Designing a minibinder against a Herbaspirillum acyltransferase

The target is an RTX toxin-activating lysine-acyltransferase from Herbaspirillum: MADFGDVLALAQRSKVQAHYPLAILRARIFPSLWTHQYLILRKQGKAVAFINWAWLSEELSERYRHSQCYIAPEQWNSGHCLWFMEMLGSEYLGELLLGLRKIIPRDTLAHWHEIKEIGAHSGRVRTASFGPFPKSTE

The starting design is a 69-residue minibinder: MNKIYIEYDNDDYIYKIIFDDDDDDDDIITATLYVIEGGKVREIDKKRVPKSGLNDVLNEYLKIIDSLS

The predicted pose of the binder on its target:
């Protein structure tokens, strides 16, 4: 519960998430707290960054890729397709990635919808992976 | 330790950012930025940074990708 309050306070400092209705922000944070599918970065006792994720079925992953559709709380661990759902404190993304690689299984491909500014949307899905690249046969 | 690979797929280009641990120093990461165009791979930048510098180098690479897109 302390983590939820810290994440909400961090969201109030965010350029984009500060403008979300609270019900929306809770819906995108709460499921991860129960499944422990989140990471908080703290500096001097304060939360400075947060990222959470869902493990979606192939069917839900394809639907979410095209529409950012609602994902019910029980679906946040419904499969093997990894999606980052919310990210706060983007200036700390490098440190978040270092934390994530300790948690995310090797050879896992992760996806997210890129949102850069209030009222703007790139419309692009980005990817990251954690693990060895397939070897080149050079 | 797992490597971290980040891909930015734009219409004509694919950019890849790779973070890889240094064999000799647990605090050092080798950061590499590639561009891939039509199957051809070109290295844009490669440097060794401490883990404390990872946020800055990632932001640098994202700015380069934005300027090239």
């Amino acid at each position: 519960m302390a983590d939820f309050g810290d994440v909400l306070a961090l969201a109030q400092r965010s350029k984009v998430q500060a403008h979300y209705p609270l019900a929306i922000l809770r819906a995108r944070i709460f499921p991860s707290l129960w499944t422990h599918q989140y990471l908080i970065l703290r500096k001097q006792g304060k939360a400075v960054a947060f990222i959470n994720w869902a493990w979606l079925s192939e069917e839900l992953s394809e639907r979410y890729r095209h529409s950012q559709c609602y994902i019910a709380p029980e679906q946040w661990n419904s499969g093997h397709c990894l999606w980052f759902m919310e990210m706060l404190g983007s200036e700390y993304l490098g440190e978040l990635l270092l934390g994530l690689r300790k948690i995310i299984p090797r050879d896992t491909l992760a996806h997210w919808h890129e949102i850069k500014e209030i009222g703007a949307h790139s419309g692009r899905v980005r990817t990251a992976s954690f693990g060895p690249f397939p070897k080149s046969t050079e | 330790m797992n490597k971290i690979y980040i891909e930015y797929d734009n219409d004509d280009y694919i950019y890849k950012i790779i973070f890889d641990d240094d064999d000799d120093d647990d605090d050092i990461i080798t950061a590499t930025l590639y561009v891939i165009e039509g199957g051809k791979v070109r290295e844009i930048d490669k440097k060794r940074v401490p883990k404390s510098g990872l946020n800055d180098v990632l932001n640098e690479y994202l700015k380069i990708i934005d300027s090239l897109s």

The binder's first strand pairs with the target's backbone at Thr127, Ser129 and Gly131. Alongside, the binder's helix lies against a target helix bearing Leu93, Gly94, Glu95, Leu97, Leu98 and Arg101. All structures and outcomes here are computed, not measured.

Q: Binder Leu62 sits in the helix and makes no consistent contact with the target. What does Leu62Lys do?

A: The modelled interaction gets much weaker, and no reliable complex is predicted. Contacts do not explain this; the leucine may support the binder's own fold.

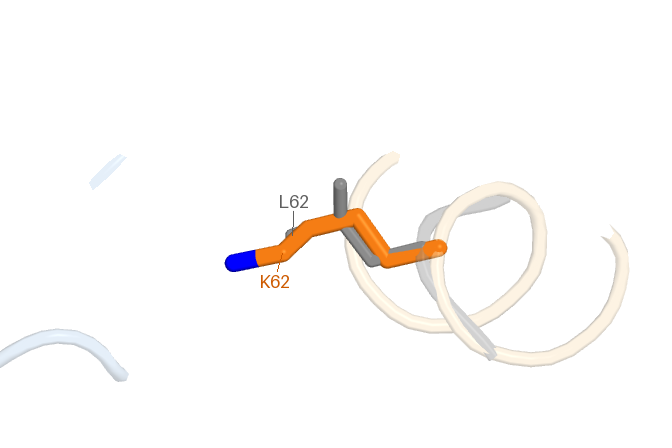
Leu62Lys, with the old side chain gray and the new one orange; target residues, blue in other close-ups, are too distant to appear. Dashes in these pictures mark polar contacts in a single prediction; the text counts only contacts that most of the models share.

Q: In the binder's first strand, the backbone of Asp9 hydrogen-bonds to target Arg126. How does Asp9Gln fare?

A: The modelled interaction becomes far weaker, leaving the binder's placement uncertain. Glutamine has the same backbone, so the loss may reflect removing a negative charge near an arginine.

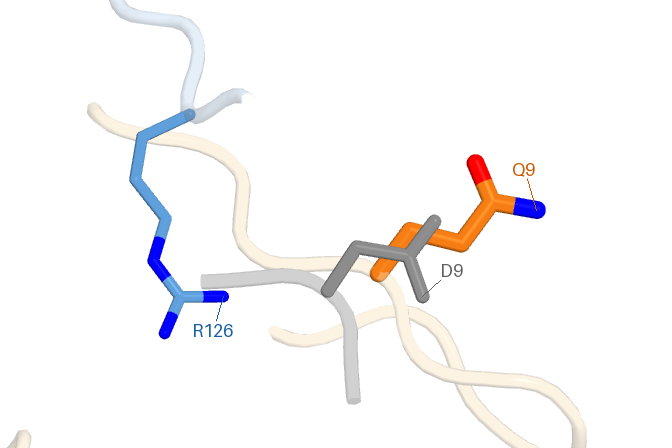
Asp9Gln beside target Arg126.

Q: Binder Phe19, in the second strand, grazes target Leu97. Binder Asn55, in the helix, touches target Glu91, Tyr92 and Glu95, hydrogen-bonding to the Glu95 side chain and the backbone of Gly94 and Glu95. What follows from Phe19Tyr+Asn55Leu?

A: A much weaker modelled interaction, with no dependable pose. Leucine cannot make asparagine's side-chain hydrogen bonds, a plausible cause, though either substitution could be responsible.

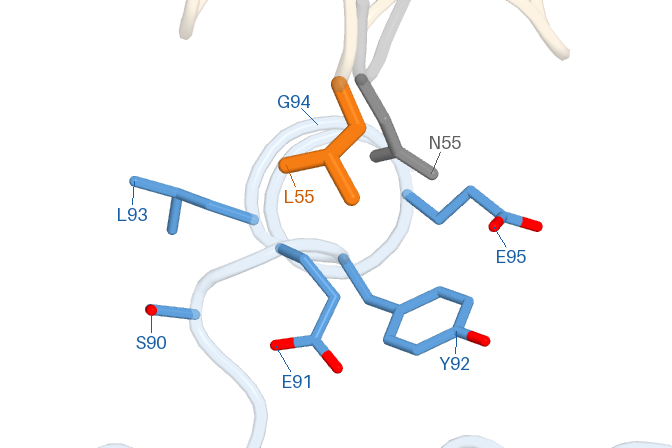
Asn55Leu laid onto the earlier pose, with target Ser90 through Glu95.

Q: Binder Ile4, in the first strand, rests against target Leu97, Leu98, Arg101 and Phe130, while loop residue Asp11 forms a salt bridge with target Arg124. What about Ile4Val+Asp11Asn?

A: The modelled interaction gets far weaker, and the binder cannot be placed reliably. Less hydrophobic bulk, the lost charge, or both may be to blame.

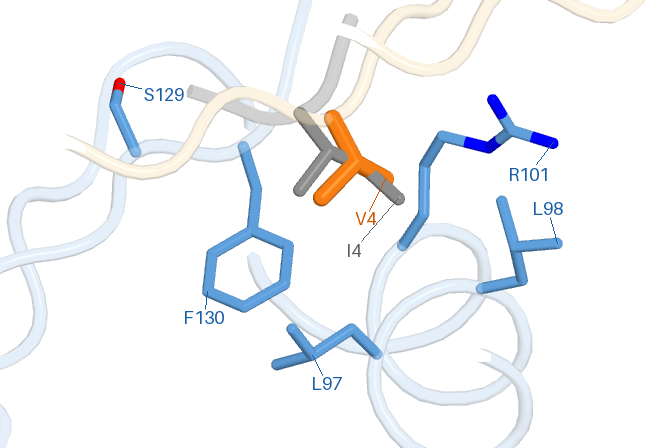
Ile4Val among target Leu97, Leu98, Arg101, Ser129 and Phe130.

Q: Binder Tyr5 pairs backbones with target Ser129, lies against Pro132 and Phe133, and hydrogen-bonds to the Phe133 backbone. What happens with Tyr5Thr?

A: The modelled interaction gets stronger, and this becomes the running best. Thr5 keeps only the Ser129 pairing, so contacts do not explain the gain. Threonine's preference for strands may steady the paired edge.

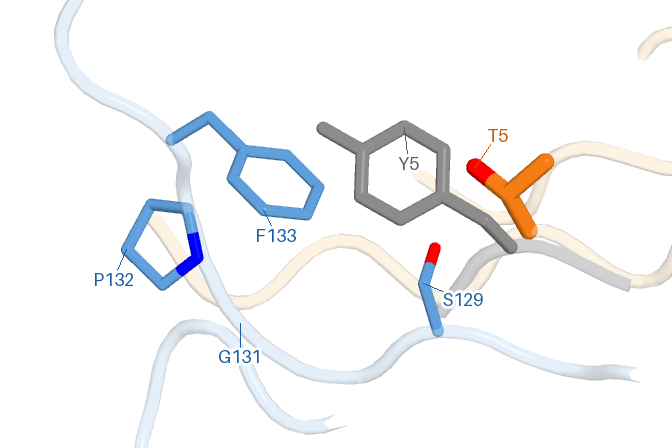
Tyr5Thr with target Ser129, Gly131, Pro132 and Phe133.

Q: Binder Asn2 touches target Arg101 and bonds to it through its own backbone. In the binder's helix, Leu54 meets target Gly94 and Leu98. Where does Asn2Phe+Leu54Tyr lead?

A: To a far weaker modelled interaction, without a trustworthy pose. A bulky ring may crowd either site, but this trial cannot say which.

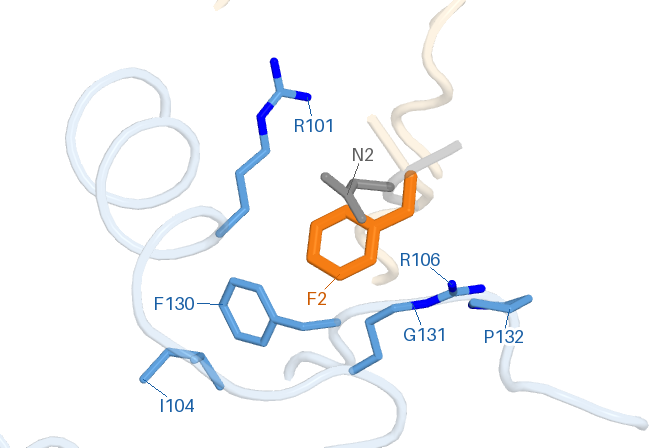
Asn2Phe near target Arg101, Arg106 and Phe130.

Q: Binder Asn55 touches target Tyr92 and hydrogen-bonds to Gly94 and Glu95. What does Asn55Ile do alone?

A: It makes the modelled interaction much weaker, and no convincing complex emerges. Asparagine probably caps exposed backbone groups at the start of the target helix, which a hydrocarbon side chain cannot do.

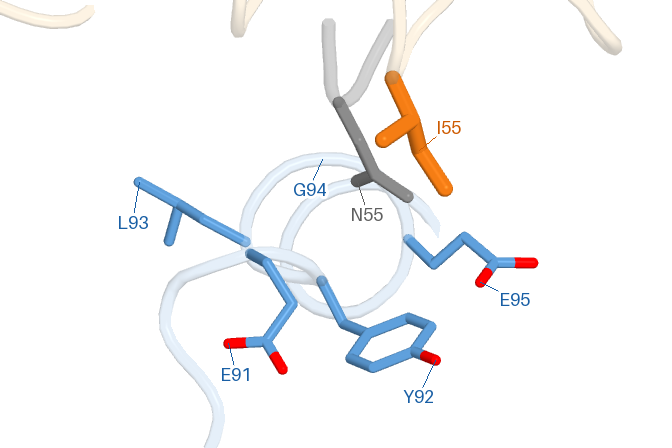
Asn55Ile facing target Glu91 through Glu95.

Q: Binder Ile4 contacts target Leu97, Arg101 and Phe130, and Leu58 in the binder's helix contacts target Leu93. How does Ile4Leu+Leu58Phe compare with the running best?

A: The modelled interaction gets weaker. Leu4 keeps the same partners and Phe58 adds target Gly94 and Leu97, but binder Asp9 loses a backbone hydrogen bond to target Arg124. Either new shape may shift the fit.

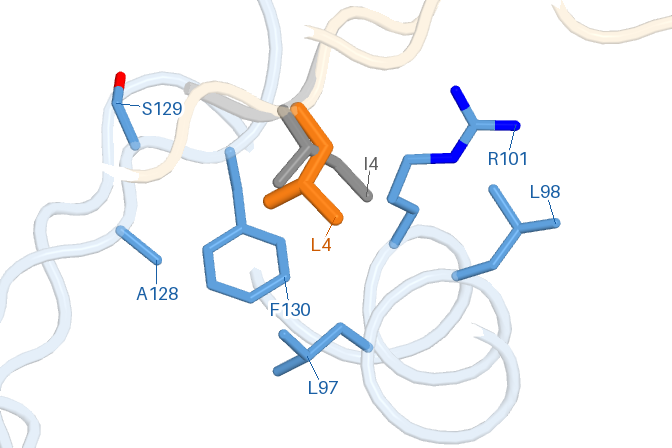
Ile4Leu among target Leu97, Leu98, Arg101 and Phe130.

Q: Binder Lys3 pairs its backbone with target Gly131. What comes of Lys3Arg?

A: A stronger modelled interaction, so the substitution is carried forward. Arg3 preserves the pairing and also reaches target Phe133, whose ring may suit its flat, charged end.

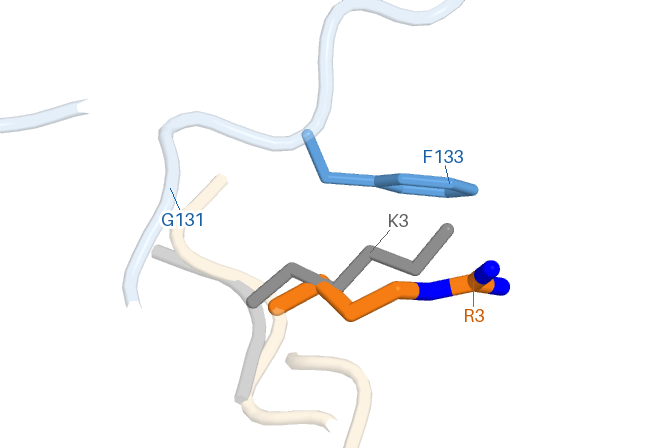
Lys3Arg with target Gly131 and Phe133.

Q: Binder Leu62 now brushes target Leu93. What does Leu62Lys do in this setting?

A: Again the modelled interaction is far weaker. Lys62 makes the same faint contact, which leaves the drop unexplained but fits the idea that the binder's fold needs a hydrophobic residue here.

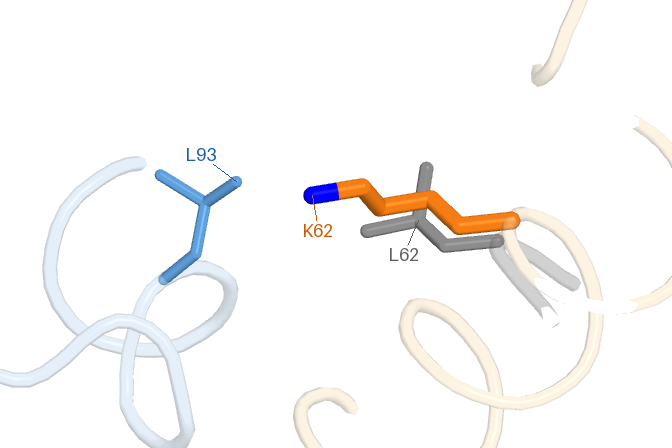
Leu62Lys near target Leu93.

Q: Binder Glu7 pairs backbones with target Thr127. How does Glu7Thr turn out?

A: The modelled interaction weakens. Thr7 holds the pairing, but binder Asn10 loses its hydrogen bond to target Arg126, perhaps because the end of the strand shifts.

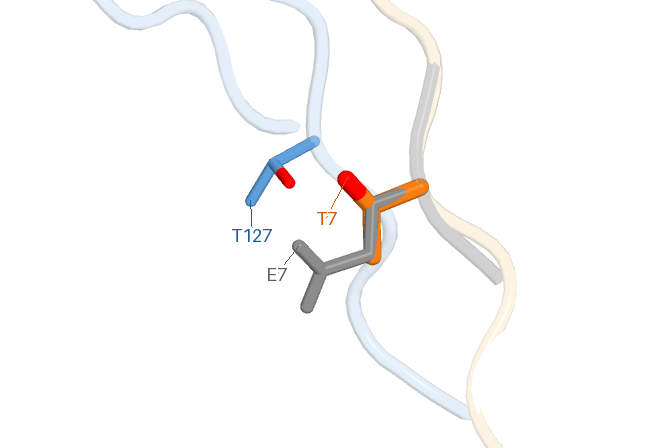
Glu7Thr opposite target Thr127.

Q: In the binder's helix, Lys51 leans on target Leu98, close to the like charge of Arg101. What is the effect of Lys51Trp?

A: The modelled interaction gets much weaker. Trp51 touches target Gly94, Leu98 and Arg101, but binder Leu54 changes partners, and the backbones of binder Asn2 and Asp9 lose their bonds to target Arg101 and Arg126. The large ring seems to displace the binder, outweighing any relief from repulsion.

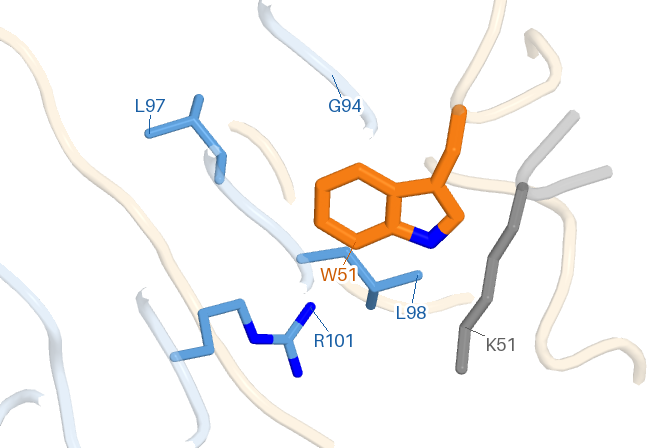
Lys51Trp with target Gly94, Leu97, Leu98 and Arg101.

Q: Binder Asn55 still bonds to target Gly94 and Glu95 and touches Glu91 and Tyr92. What about Asn55His?

A: The result is a far weaker modelled interaction. His55 retains only the Glu91 contact, and binder Asn10 lets go of target Arg126. Although polar, the ring probably has the wrong shape to cap the helix.

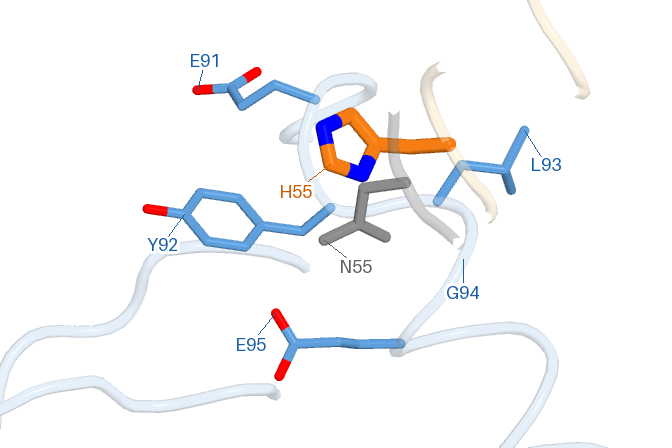
Asn55His facing target Glu91 through Glu95.

Q: At the start of the binder's strand, the Asn2 backbone hydrogen-bonds to target Arg101. What does Asn2His bring?

A: The modelled interaction grows stronger, giving a new running best. His2 trades that bond for packing against target Arg101 and Phe130. Binder Met1 gains a backbone bond to target Arg106, and binder Phe19 settles against target Leu97. The ring may seat this end more snugly.

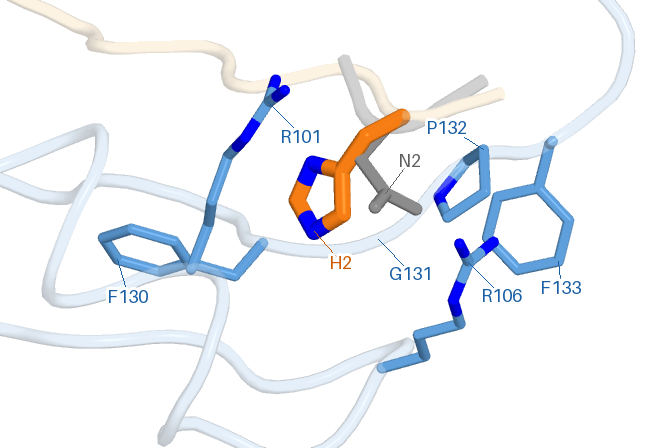
Asn2His with target Arg101, Arg106 and Phe130 through Phe133.

Q: Binder Asn55 lies against target Glu91 and Tyr92, bonding to the Glu95 side chain and the backbone of Gly94 and Glu95. How does Asn55Ser fare?

A: The modelled interaction is about the same, and Asn55 stays. Serine keeps the Tyr92 contact and the bonds to the target backbone. Set beside leucine, isoleucine and histidine, this suggests that those bonds are what matters here.

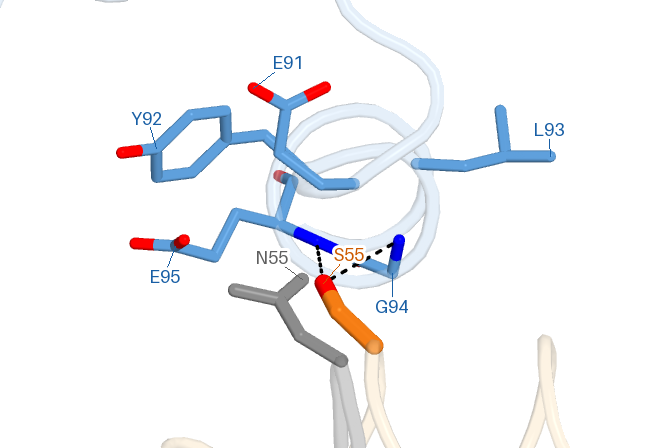
Asn55Ser facing target Glu91 through Glu95.

Q: The backbone of binder Met1 bonds to target Arg106, and Ile6, in the paired strand, touches target Trp112. What happens with Met1Ser+Ile6Leu?

A: The modelled interaction gets stronger, and both substitutions are kept. Ser1 maintains the Arg106 bond, while Leu6 exchanges Trp112 for target Leu97 and Ala128. Leucine may fit better between the target's helix and strand, but neither substitution is tested alone.

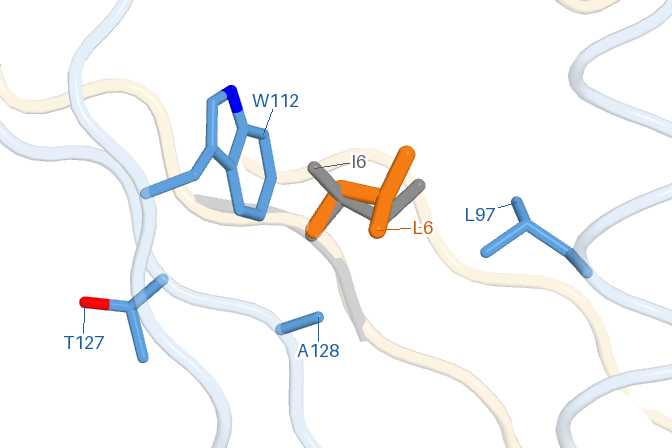
Ile6Leu among target Leu97, Trp112, Thr127 and Ala128.

Q: Binder Glu7 pairs with target Thr127, while Lys63 in the binder's helix has no lasting target contact. What does Glu7Thr+Lys63Arg do?

A: It leaves the modelled interaction essentially unchanged, and neither substitution is kept. Thr7 still pairs, and Arg63 finds no steady partner. Either Arg63 or the intervening changes might offset threonine's earlier cost; the contacts do not say.

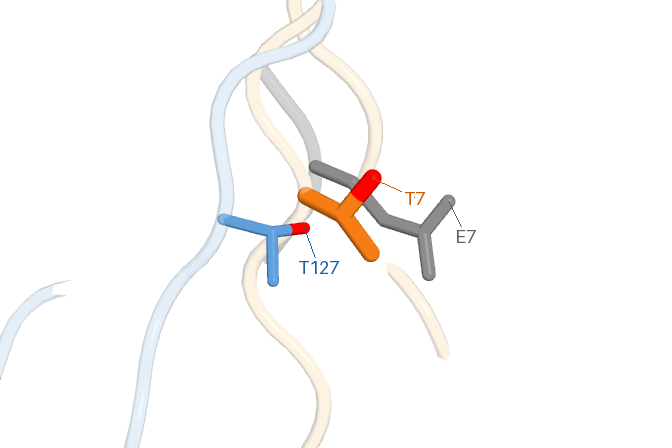
Glu7Thr opposite target Thr127.

The overall best carries Met1Ser+Asn2His+Lys3Arg+Tyr5Thr+Ile6Leu, with a confidently predicted interface and a far stronger modelled interaction than the start. Its sequence is: SHRITLEYDNDDYIYKIIFDDDDDDDDIITATLYVIEGGKVREIDKKRVPKSGLNDVLNEYLKIIDSLS

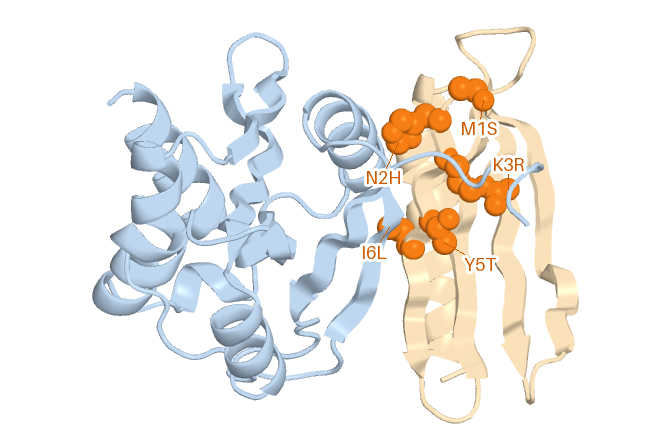
The final complex, with the target pale blue, the binder pale orange and the changed side chains as orange spheres.

The predictions favor a binder strand whose positions 3, 5 and 7 pair with target Gly131, Ser129 and Thr127. Along it they prefer histidine at 2, arginine at 3 and threonine at 5, with hydrophobic Ile4 and Leu6 against target Leu97, although Leu6 is only tested together with Ser1. Near target Arg124 and Arg126, they favor keeping the binder's acidic Asp9 and, less certainly, Asn10 and Asp11.

In the binder's helix, the predictions favor a small hydrogen-bonding side chain at 55, asparagine or serine, for the backbone of target Gly94 and Glu95. They disfavor hydrophobic or ring-shaped residues there, tryptophan at 51 and lysine at 62. Aromatic residues at 54 and 58 also look unpromising, though that evidence comes only from combined substitutions.